# An antibody interface with the bleomycin resistance protein

The target was the bacterial bleomycin resistance protein.

Target sequence: MTKITFNHVIPQFRIFDVDKAKEFYLKFLGFELKWEYRSDEAGPVYMEVSKADFSIHLTENHGDCCPGSSVFIWMNGIDNYYQEISCRDYPFMNPQIEDASWGARLMIVIDPFGNKIMFNESTDK

Starting antibody Fv, with heavy (HC) and light (LC) chains each numbered sequentially: VH: QVQLQQSGPELVRPGVSVKISCKGSGYDFRYNNIHWVKQSHAESLEWIGVINSFNDKTNYNQKFKDKATMTVDISSSTAYLELARLTSEDSAIYYCARLSVFTNVLAYWGQGTLVTVSS VL: DIVMTQTPKFLLVSAGDKVTITCKASQSVFLPLTWYQQKPGQSPKLLIYYTFNRAAGVPDRFTGSGYGTDFTFTISTVQAEDLAVYFCQQSFYRPLTFGGGTKVEIK

A model of the two together, with the target as the first chain:
């Protein structure tokens, strides 16, 4: 019997404009486009973007997920990532870092479609 | 308990400059962006620009690029807006504001600084 | 610059009435559309962010809807303390731009 293991979790985010999604995730957040699928030129896009060990699927397909999803992620290097984002000259609102009551330094980004990523760095040593 | 406290009202003659302050408290001022907004009358709000406290990077509304200068002083947790060569059209209330981490929109506003330019 | 056309400019209503305010953007601003309340002598107060999310402590009589270019703000049963000027604001494009405001008065 094969032991049950769960390896990776990839959140799916609903998007409504591919160019604006690419501007937000690739240029503003610094994610890398891994692949993009479209069954025909007018069809919905499904794509994977990633940064380090974190991958997200962005979908135009109705029914894959609801808009306004949220992901909580633990990370290291939140100050460096804040600096990386803050040096970029894009129209998106630059995030804040604040202390959270659950023992983390917190930075939240919200994409044009209402999807959130909650970047958390533990204050534990 | 995030608070933005602005300097008091200014009554000035045309042609001088004024510098408005905005002191932040209750949070780490290094990791924030301060926005400035002009209110000429009850129904006229205009975004002046934003300054990042961490790296001093600014983005100005083009309308205000030759009028306004934004700076920050991390050691005093204070942002500044300097308005040059004032005219009667610069008479307004000037607000500083910052994002809430949870909303990613301007949620914390200073009390406003009234600038009156009179002959 | 994105022009936010806000209507009506003025409403005189009775307590308990429904108030509806609209904002039309000159081009799509997607979802980051904010509604502020400004009472006399006060700074703007955040009510609604990202079109339909109420800020903490905002009563459920305040709602927002829309997407892209057409946005609606509603007070389901207006109360005396709701006397204020209401503004929409888009934050998708620079410069950030505000609607012209709607003054709500209670008779």
């Amino acid at each position: 019997m094969t032991k049950i293991t769960f390896n990776h979790v990839i959140p799916q985010f609903r998007i409504f404009d591919v160019d604006k999604a690419k501007e937000f995730y690739l240029k503003f957040l610094g994610f890398e486009l891994k692949w993009e699928y479209r069954s025909d030129e007018a069809g919905p896009v499904y794509m994977e973007v990633s940064k380090a060990d974190f991958s997200i699927h962005l979908t135009e397909n109705h029914g894959d997920c609801c808009p306004g999803s949220s992901v909580f992620i633990w990370m290291n290097g939140i100050d460096n990532y804040y600096q990386e984002i803050s040096c970029r000259d894009y129209p998106f609102m630059n995030p804040q870092i604040e202390d959270a009551s659950w023992g983390a330094r917190l930075m939240i980004v919200i994409d044009p479609f209402g999807n959130k990523i909650m970047f958390n760095e533990s204050t534990d040593k | 308990q995030v608070q933005l406290q602005q300097s008091g009202p200014e009554l000035v003659r045309p042609g001088v400059s004024v510098k408005i302050s905005c002191k932040g408290s209750g949070y780490d001022f290094r990791y924030n962006n301060i926005h400035w907004v002009k209110q000429s009358h009850a129904e006229s709000l205009e975004w002046i620009g934003v300054i990042n406290s961490f790296n001093d990077k600014t983005n100005y509304n083009q309308k205000f690029k030759d009028k306004a200068t934004m700076t920050v002083d991390i050691s005093s947790s204070t942002a500044y807006l300097e308005l040059a060569r004032l005219t009667s059209e610069d008479s307004a209330i000037y607000y500083c504001a910052r994002l809430s981490v949870f909303t990613n929109v301007l949620a914390y506003w200073g009390q406003g600084t009234l600038v009156t330019v009179s002959s | 610059d994105i022009v936010m056309t806000q209507t009506p400019k003025f409403l005189l209503v009775s307590a308990g009435d429904k108030v509806t305010i609209t904002c039309k953007a000159s081009q799509s601003v997607f979802l980051p559309l904010t509604w502020y309340q400004q009472k006399p002598g006060q700074s703007p107060k955040l009510l609604i962010y990202y079109t339909f999310n109420r800020a903490a402590g905002v009563p459920d009589r305040f709602t927002g809807s829309g997407y892209g270019t057409d946005f609606t703000f509603t007070i389901s049963t207006v109360q005396a303390e709701d006397l204020a000027v209401y503004f929409c604001q888009q934050s998708f494009y620079r410069p950030l731009t505000f609607g012209g405001g709607t003054k709500v008065e209670i008779k």

All structures and effects described here were predicted computationally and may not reflect real binding.

## The loops facing the target's P112

Carrying LC L31I/S91N, the first mutant was predicted to attach about as firmly as the baseline, the best design so far. LC I31 kept the backbone hydrogen bond to the target's P112 and added packing on its F113, while LC N91 lay against the target's M93 as serine had. The added contact brought no evident benefit, and the starting design remained the baseline.

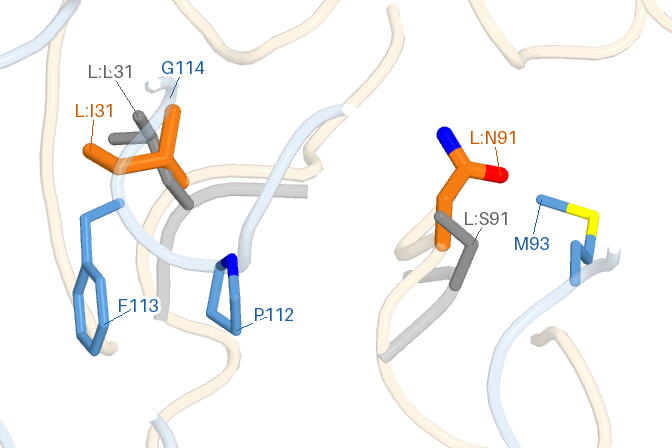
LC L31I/S91N near the target's M93, P112 and F113, with old side chains in gray, new ones in orange and target residues in blue. Each close-up shows one of several predicted models, with close polar atoms joined by dashes; the description keeps to bonds found in a majority of the models.

With LC F30Q/F92Y/L96F, the baseline was expected to remain the better binder. The ring of LC F30 had covered the target's D17, K20, P112 and F113, whereas glutamine reached only P112. LC Y92 preserved its predecessor's contacts and LC F96 settled onto the target's M93, so the lost aromatic cover at LC 30 was the likeliest cost.

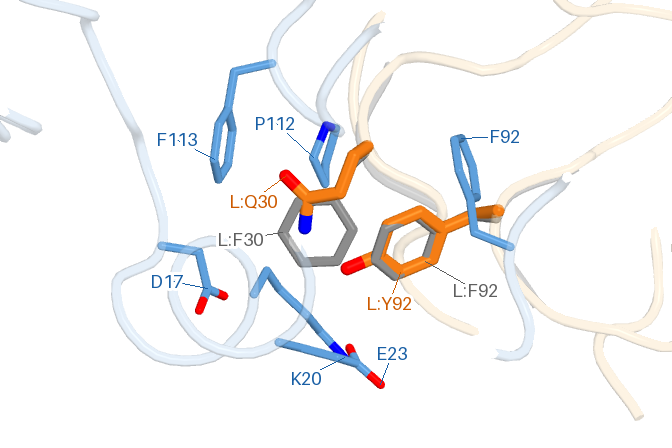
LC F92Y and F30Q with the target's D17, K20, F92, P112 and F113.

HC N33M/F54S with LC L31M gave parity in predicted affinity and was not retained. HC M33 exchanged a backbone hydrogen bond to the target's Q96 for packing on its N94, and HC S54 only grazed Y82 and Q83, on which phenylalanine had rested. LC M31 kept the backbone bond to the target's P112 and packed on both P112 and F113. Either these changes offset one another or each mattered little.

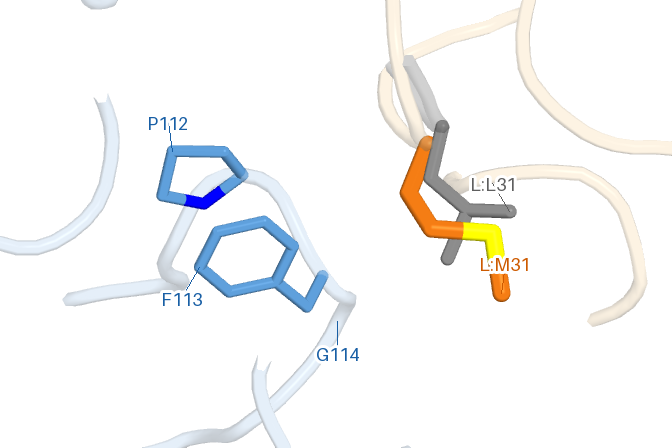
LC L31M beside the target's P112, F113 and G114.

## The heavy-chain loops and CDR-L2

Carrying HC N33P/F102W, the antibody was modelled to bind like the baseline, which stayed in place. Proline, which has no backbone NH, lost the hydrogen bond to the target's Q96. At HC 102 in CDR-H3, the larger indole kept the hydrophobic contacts with the target's W102, L106 and I108 and also reached M118.

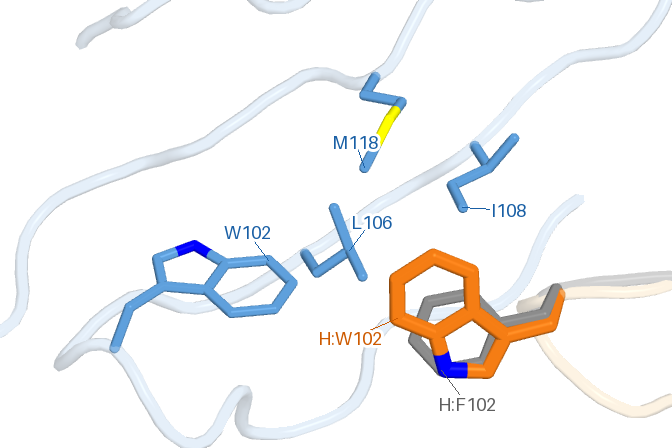
HC F102W among the target's W102, L106, I108 and M118.

HC Y31F with LC Y50A appeared to compromise predicted binding. Without its hydroxyl, HC F31 lost the hydrogen bond to the target's D79, although it still packed on D79, Y82 and I97 and gained a backbone bond to I97. In CDR-L2, alanine could not reach the target's I110, against which LC Y50 had lain. Either loss could have been responsible.

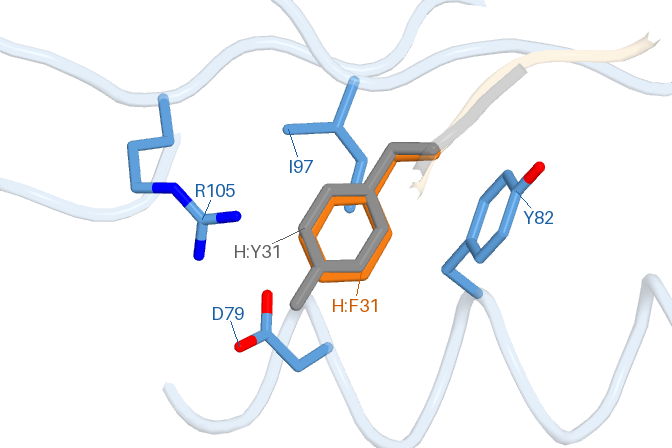
HC Y31F near the target's D79, Y82, I97 and R105.

For HC K57V/F102W, computed binding stayed put, as did the baseline. HC K57 had hydrogen-bonded to the backbone of the target's C87 and lain against D89, while valine made no lasting contact. HC W102 again reached the target's M118. Having appeared in two neutral mutants, tryptophan seemed tolerated here, with no clear advantage over phenylalanine.

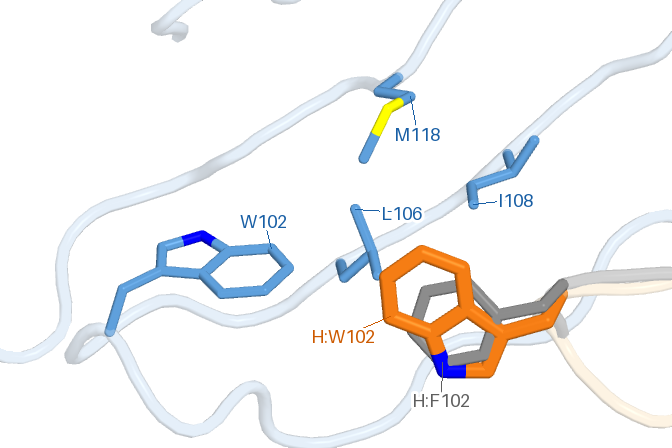
HC F102W with the target's W102, L106, I108 and M118.

## CDR-H3 and the surrounding loops

Carrying HC R98L/T103L and LC Y50I, the antibody was predicted to attach far less firmly. HC R98 had formed a salt bridge with the target's E98, which leucine cannot do. LC Y50 had packed on the target's I110, and HC T103 had brushed it. The mutant could not be placed reliably on the target, so its new contacts were unknown.

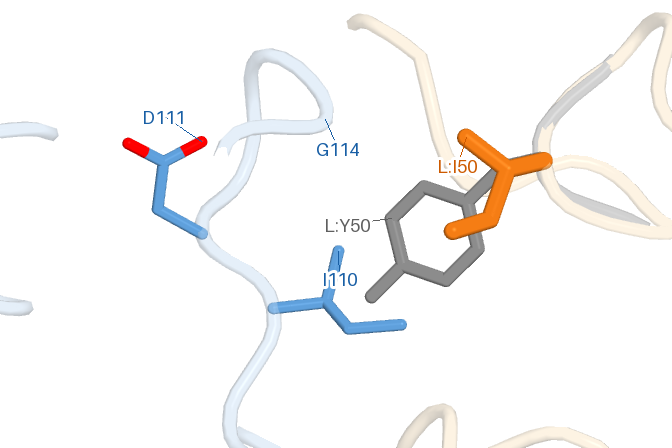
LC Y50I, with the mutant laid onto the earlier design's pose, near the target's I110, D111 and G114.

Against HC Y31R/R98H with LC Y50V/F92Y, the baseline was expected to be much the better binder. HC R31 formed a salt bridge with the target's D79 but also approached its positively charged R105. The shorter, largely uncharged HC H98 lost the bridge to the target's E98, and LC V50 scarcely reached I110. LC Y92 kept the earlier contacts. The new ion pair evidently did not make up for the accompanying changes.

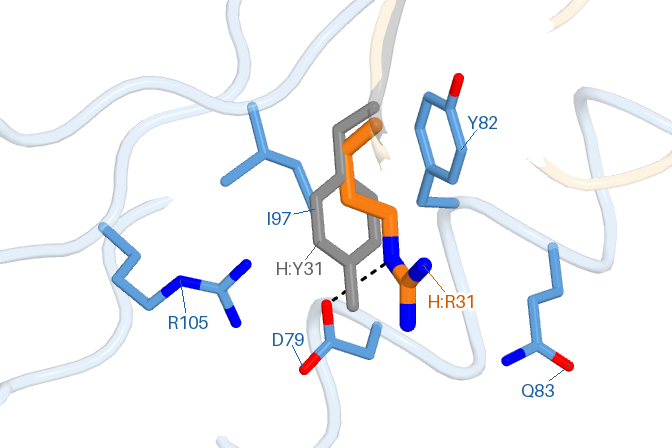
HC Y31R near the target's D79, Y82, I97 and R105.

HC K57L with LC L31Y/Y50N produced a loss of predicted affinity. HC L57 packed on the target's C87 without the lysine's hydrogen bond. LC Y31 lay against the target's F113 and G114 but lost the backbone bond to P112, and LC N50 made only marginal contact with I110. Since HC K57 had been removed earlier without a net penalty, the light-chain substitutions were the more plausible cause.

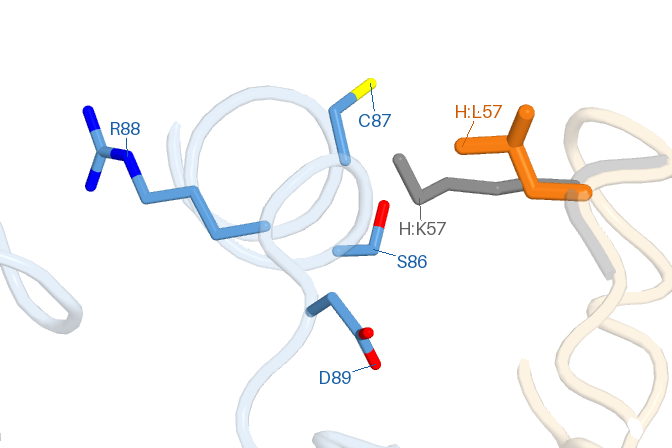
HC K57L beside the target's S86, C87, R88 and D89.

Carrying HC N32L and LC Y50G, the antibody was modelled to bind worse than the baseline. HC L32 packed on the target's Q96 just as asparagine had, whereas glycine left no side chain to meet I110. This pointed again to a need for the ring at LC 50, although that position was never changed alone.

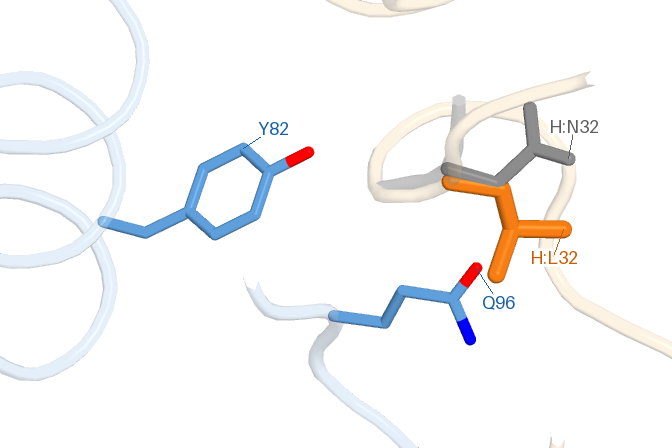
HC N32L with the target's Y82 and Q96.

HC R98N/V101R with LC F30I/Y50I appeared to compromise predicted binding severely. No dependable binding geometry emerged, so only the former contacts could guide interpretation. The mutant gave up the charge paired with the target's E98 and the rings that had rested on its P112 and I110. It also put a long, charged side chain where HC V101 had met the target's hydrophobic L106 and I108.

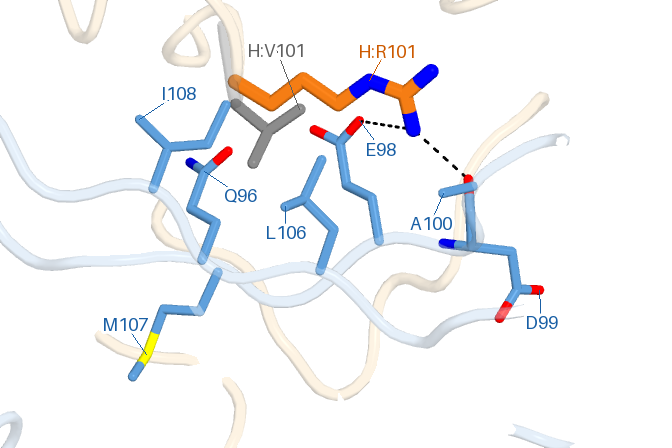
HC V101R near the target's Q96, E98, L106 and I108.

For HC Y31W/F54M/R98Y with LC F92R, computed binding went down sharply. HC W31 and M54 kept their packing around the target's Y82, though the hydrogen bond to D79 disappeared. HC Y98 lay on the target's Q96 with no bridge to E98. LC R92 left the target's F92 and P112, pairing with E23 but sitting near the like-charged K20. LC Y50 was intact here, which strengthened the inference that losing HC R98 was costly in itself.

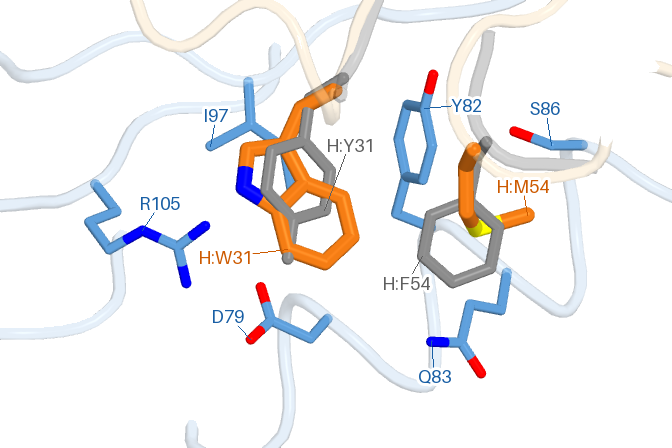
HC Y31W/F54M near the target's D79, Y82, Q83 and I97.

## The target's loops at M93 and P112

Carrying HC H35Y/L99I and LC L31M, the antibody was predicted to attach more firmly, and this mutant became the baseline. HC Y35 packed on the target's M93, which histidine had hardly reached; an aromatic ring is a good partner for methionine. HC I99 shifted from the target's M93 and Q96 to P95 and Q96, and LC M31 again covered P112 and F113. Because LC L31M had already appeared in a neutral mutant, the heavy-chain pair was the likelier source of the gain.

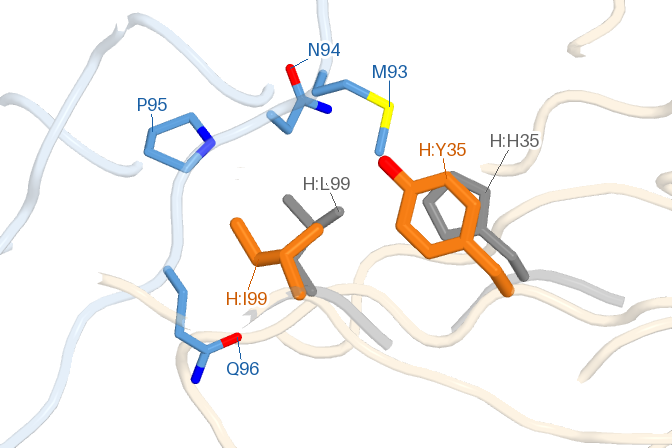
HC L99I/H35Y along the target's M93, N94, P95 and Q96.

With HC D28N/N32S/N104D and LC S91G, the new baseline was expected to remain the better binder. HC N28 only skimmed the target, and HC S32 hydrogen-bonded to its Q96 in place of the asparagine's backbone bond to Y82. HC D104 put a charge against the target's nonpolar M93 and I110, while both LC G91 and HC Y35 lost their packing on M93. A poorer environment for that methionine may have outweighed several new hydrogen bonds.

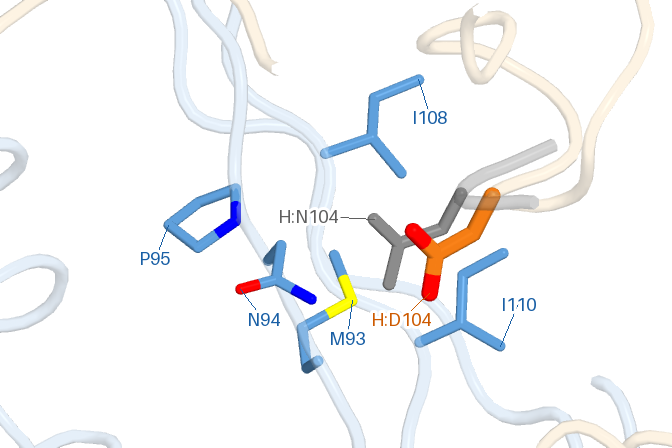
HC N104D near the target's M93, I108 and I110.

HC N32S with LC F30Y/P32V/L96Y gave a gain in predicted affinity and was carried forward. LC Y30 kept all the phenylalanine's packing and added a hydrogen bond to the target's D17. LC Y96 stayed on the target's M93, reached P91 and hydrogen-bonded to its backbone. HC S32 and LC V32 preserved their predecessors' contacts with the target's Y82 and P112, respectively. The tyrosines, combining a ring with a hydrogen-bonding group, offered the readiest explanation, though neither was tested alone.

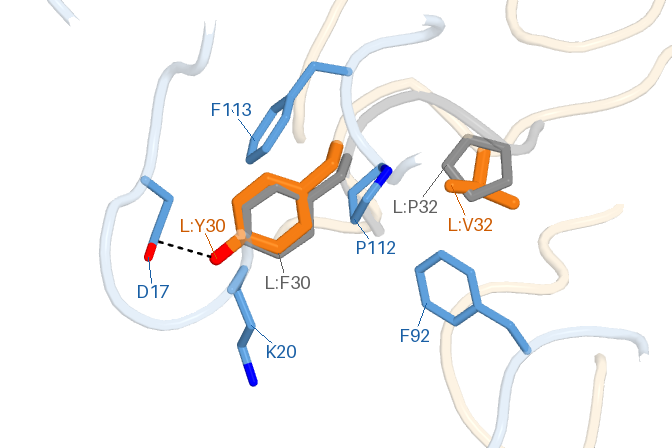
LC F30Y/P32V near the target's D17, K20, P112 and F113.

Carrying HC N33S and LC F92I, the antibody was modelled to bind better than the baseline, and both substitutions were kept. HC S33, like the asparagine, lay only loosely against the target. LC I92 remained on the target's F92 and P112 but no longer met K20. Elsewhere, HC N59 gained a hydrogen bond to the target's D89, while LC Y30 lost its bond to D17. These contacts did not clearly explain the improvement.

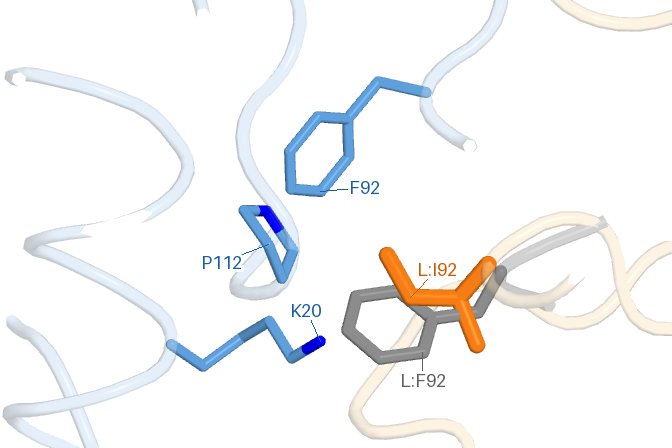
LC F92I with the target's K20, F92 and P112.

## The interface as a whole

This last mutant was the best overall, predicted to bind far better than the starting design through a confidently modelled interface. It carried HC N32S/N33S/H35Y/L99I and LC F30Y/L31M/P32V/F92I/L96Y.

Final sequences: VH: QVQLQQSGPELVRPGVSVKISCKGSGYDFRYSSIYWVKQSHAESLEWIGVINSFNDKTNYNQKFKDKATMTVDISSSTAYLELARLTSEDSAIYYCARISVFTNVLAYWGQGTLVTVSS VL: DIVMTQTPKFLLVSAGDKVTITCKASQSVYMVLTWYQQKPGQSPKLLIYYTFNRAAGVPDRFTGSGYGTDFTFTISTVQAEDLAVYFCQQSIYRPYTFGGGTKVEIK

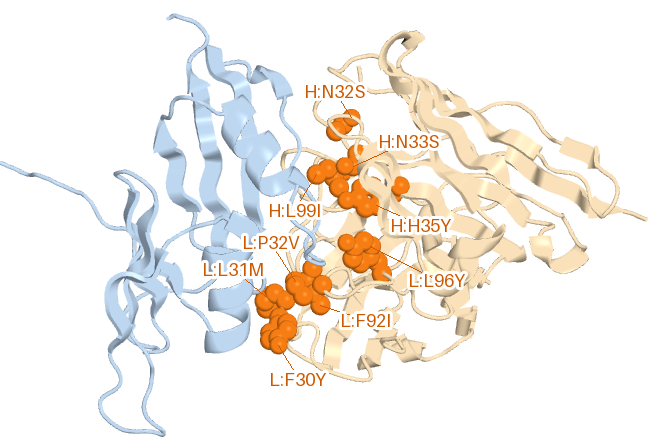
The final complex, with the target in pale blue, the antibody in pale orange and side chains that differ from the start as orange spheres.

The predictions most strongly favored arginine at HC 98, opposite the target's E98, and tyrosine at LC 50, on its I110. Every mutant replacing either fared worse, and those lacking HC R98 far worse, though always alongside other substitutions.

Around the target's M93, P91 and P95, they favored close packing by uncharged side chains, supplied by HC Y35, HC I99 and LC Y96. The patch at the target's P112 suited an aromatic ring at LC 30, an intact backbone hydrogen bond from LC 31 and a nonpolar residue at LC 92. The best design also kept HC Y31 against the target's D79 and Y82, hydrophobic HC V101 and F102 over its L106, and LC R94 paired with its D89. HC 33, 54 and 57 seemed more permissive.

The predictions argued against removing the rings at LC 30 and 50, placing charges against hydrophobic patches, and bringing arginine close to the target's K20 or R105, even where it gained a salt bridge.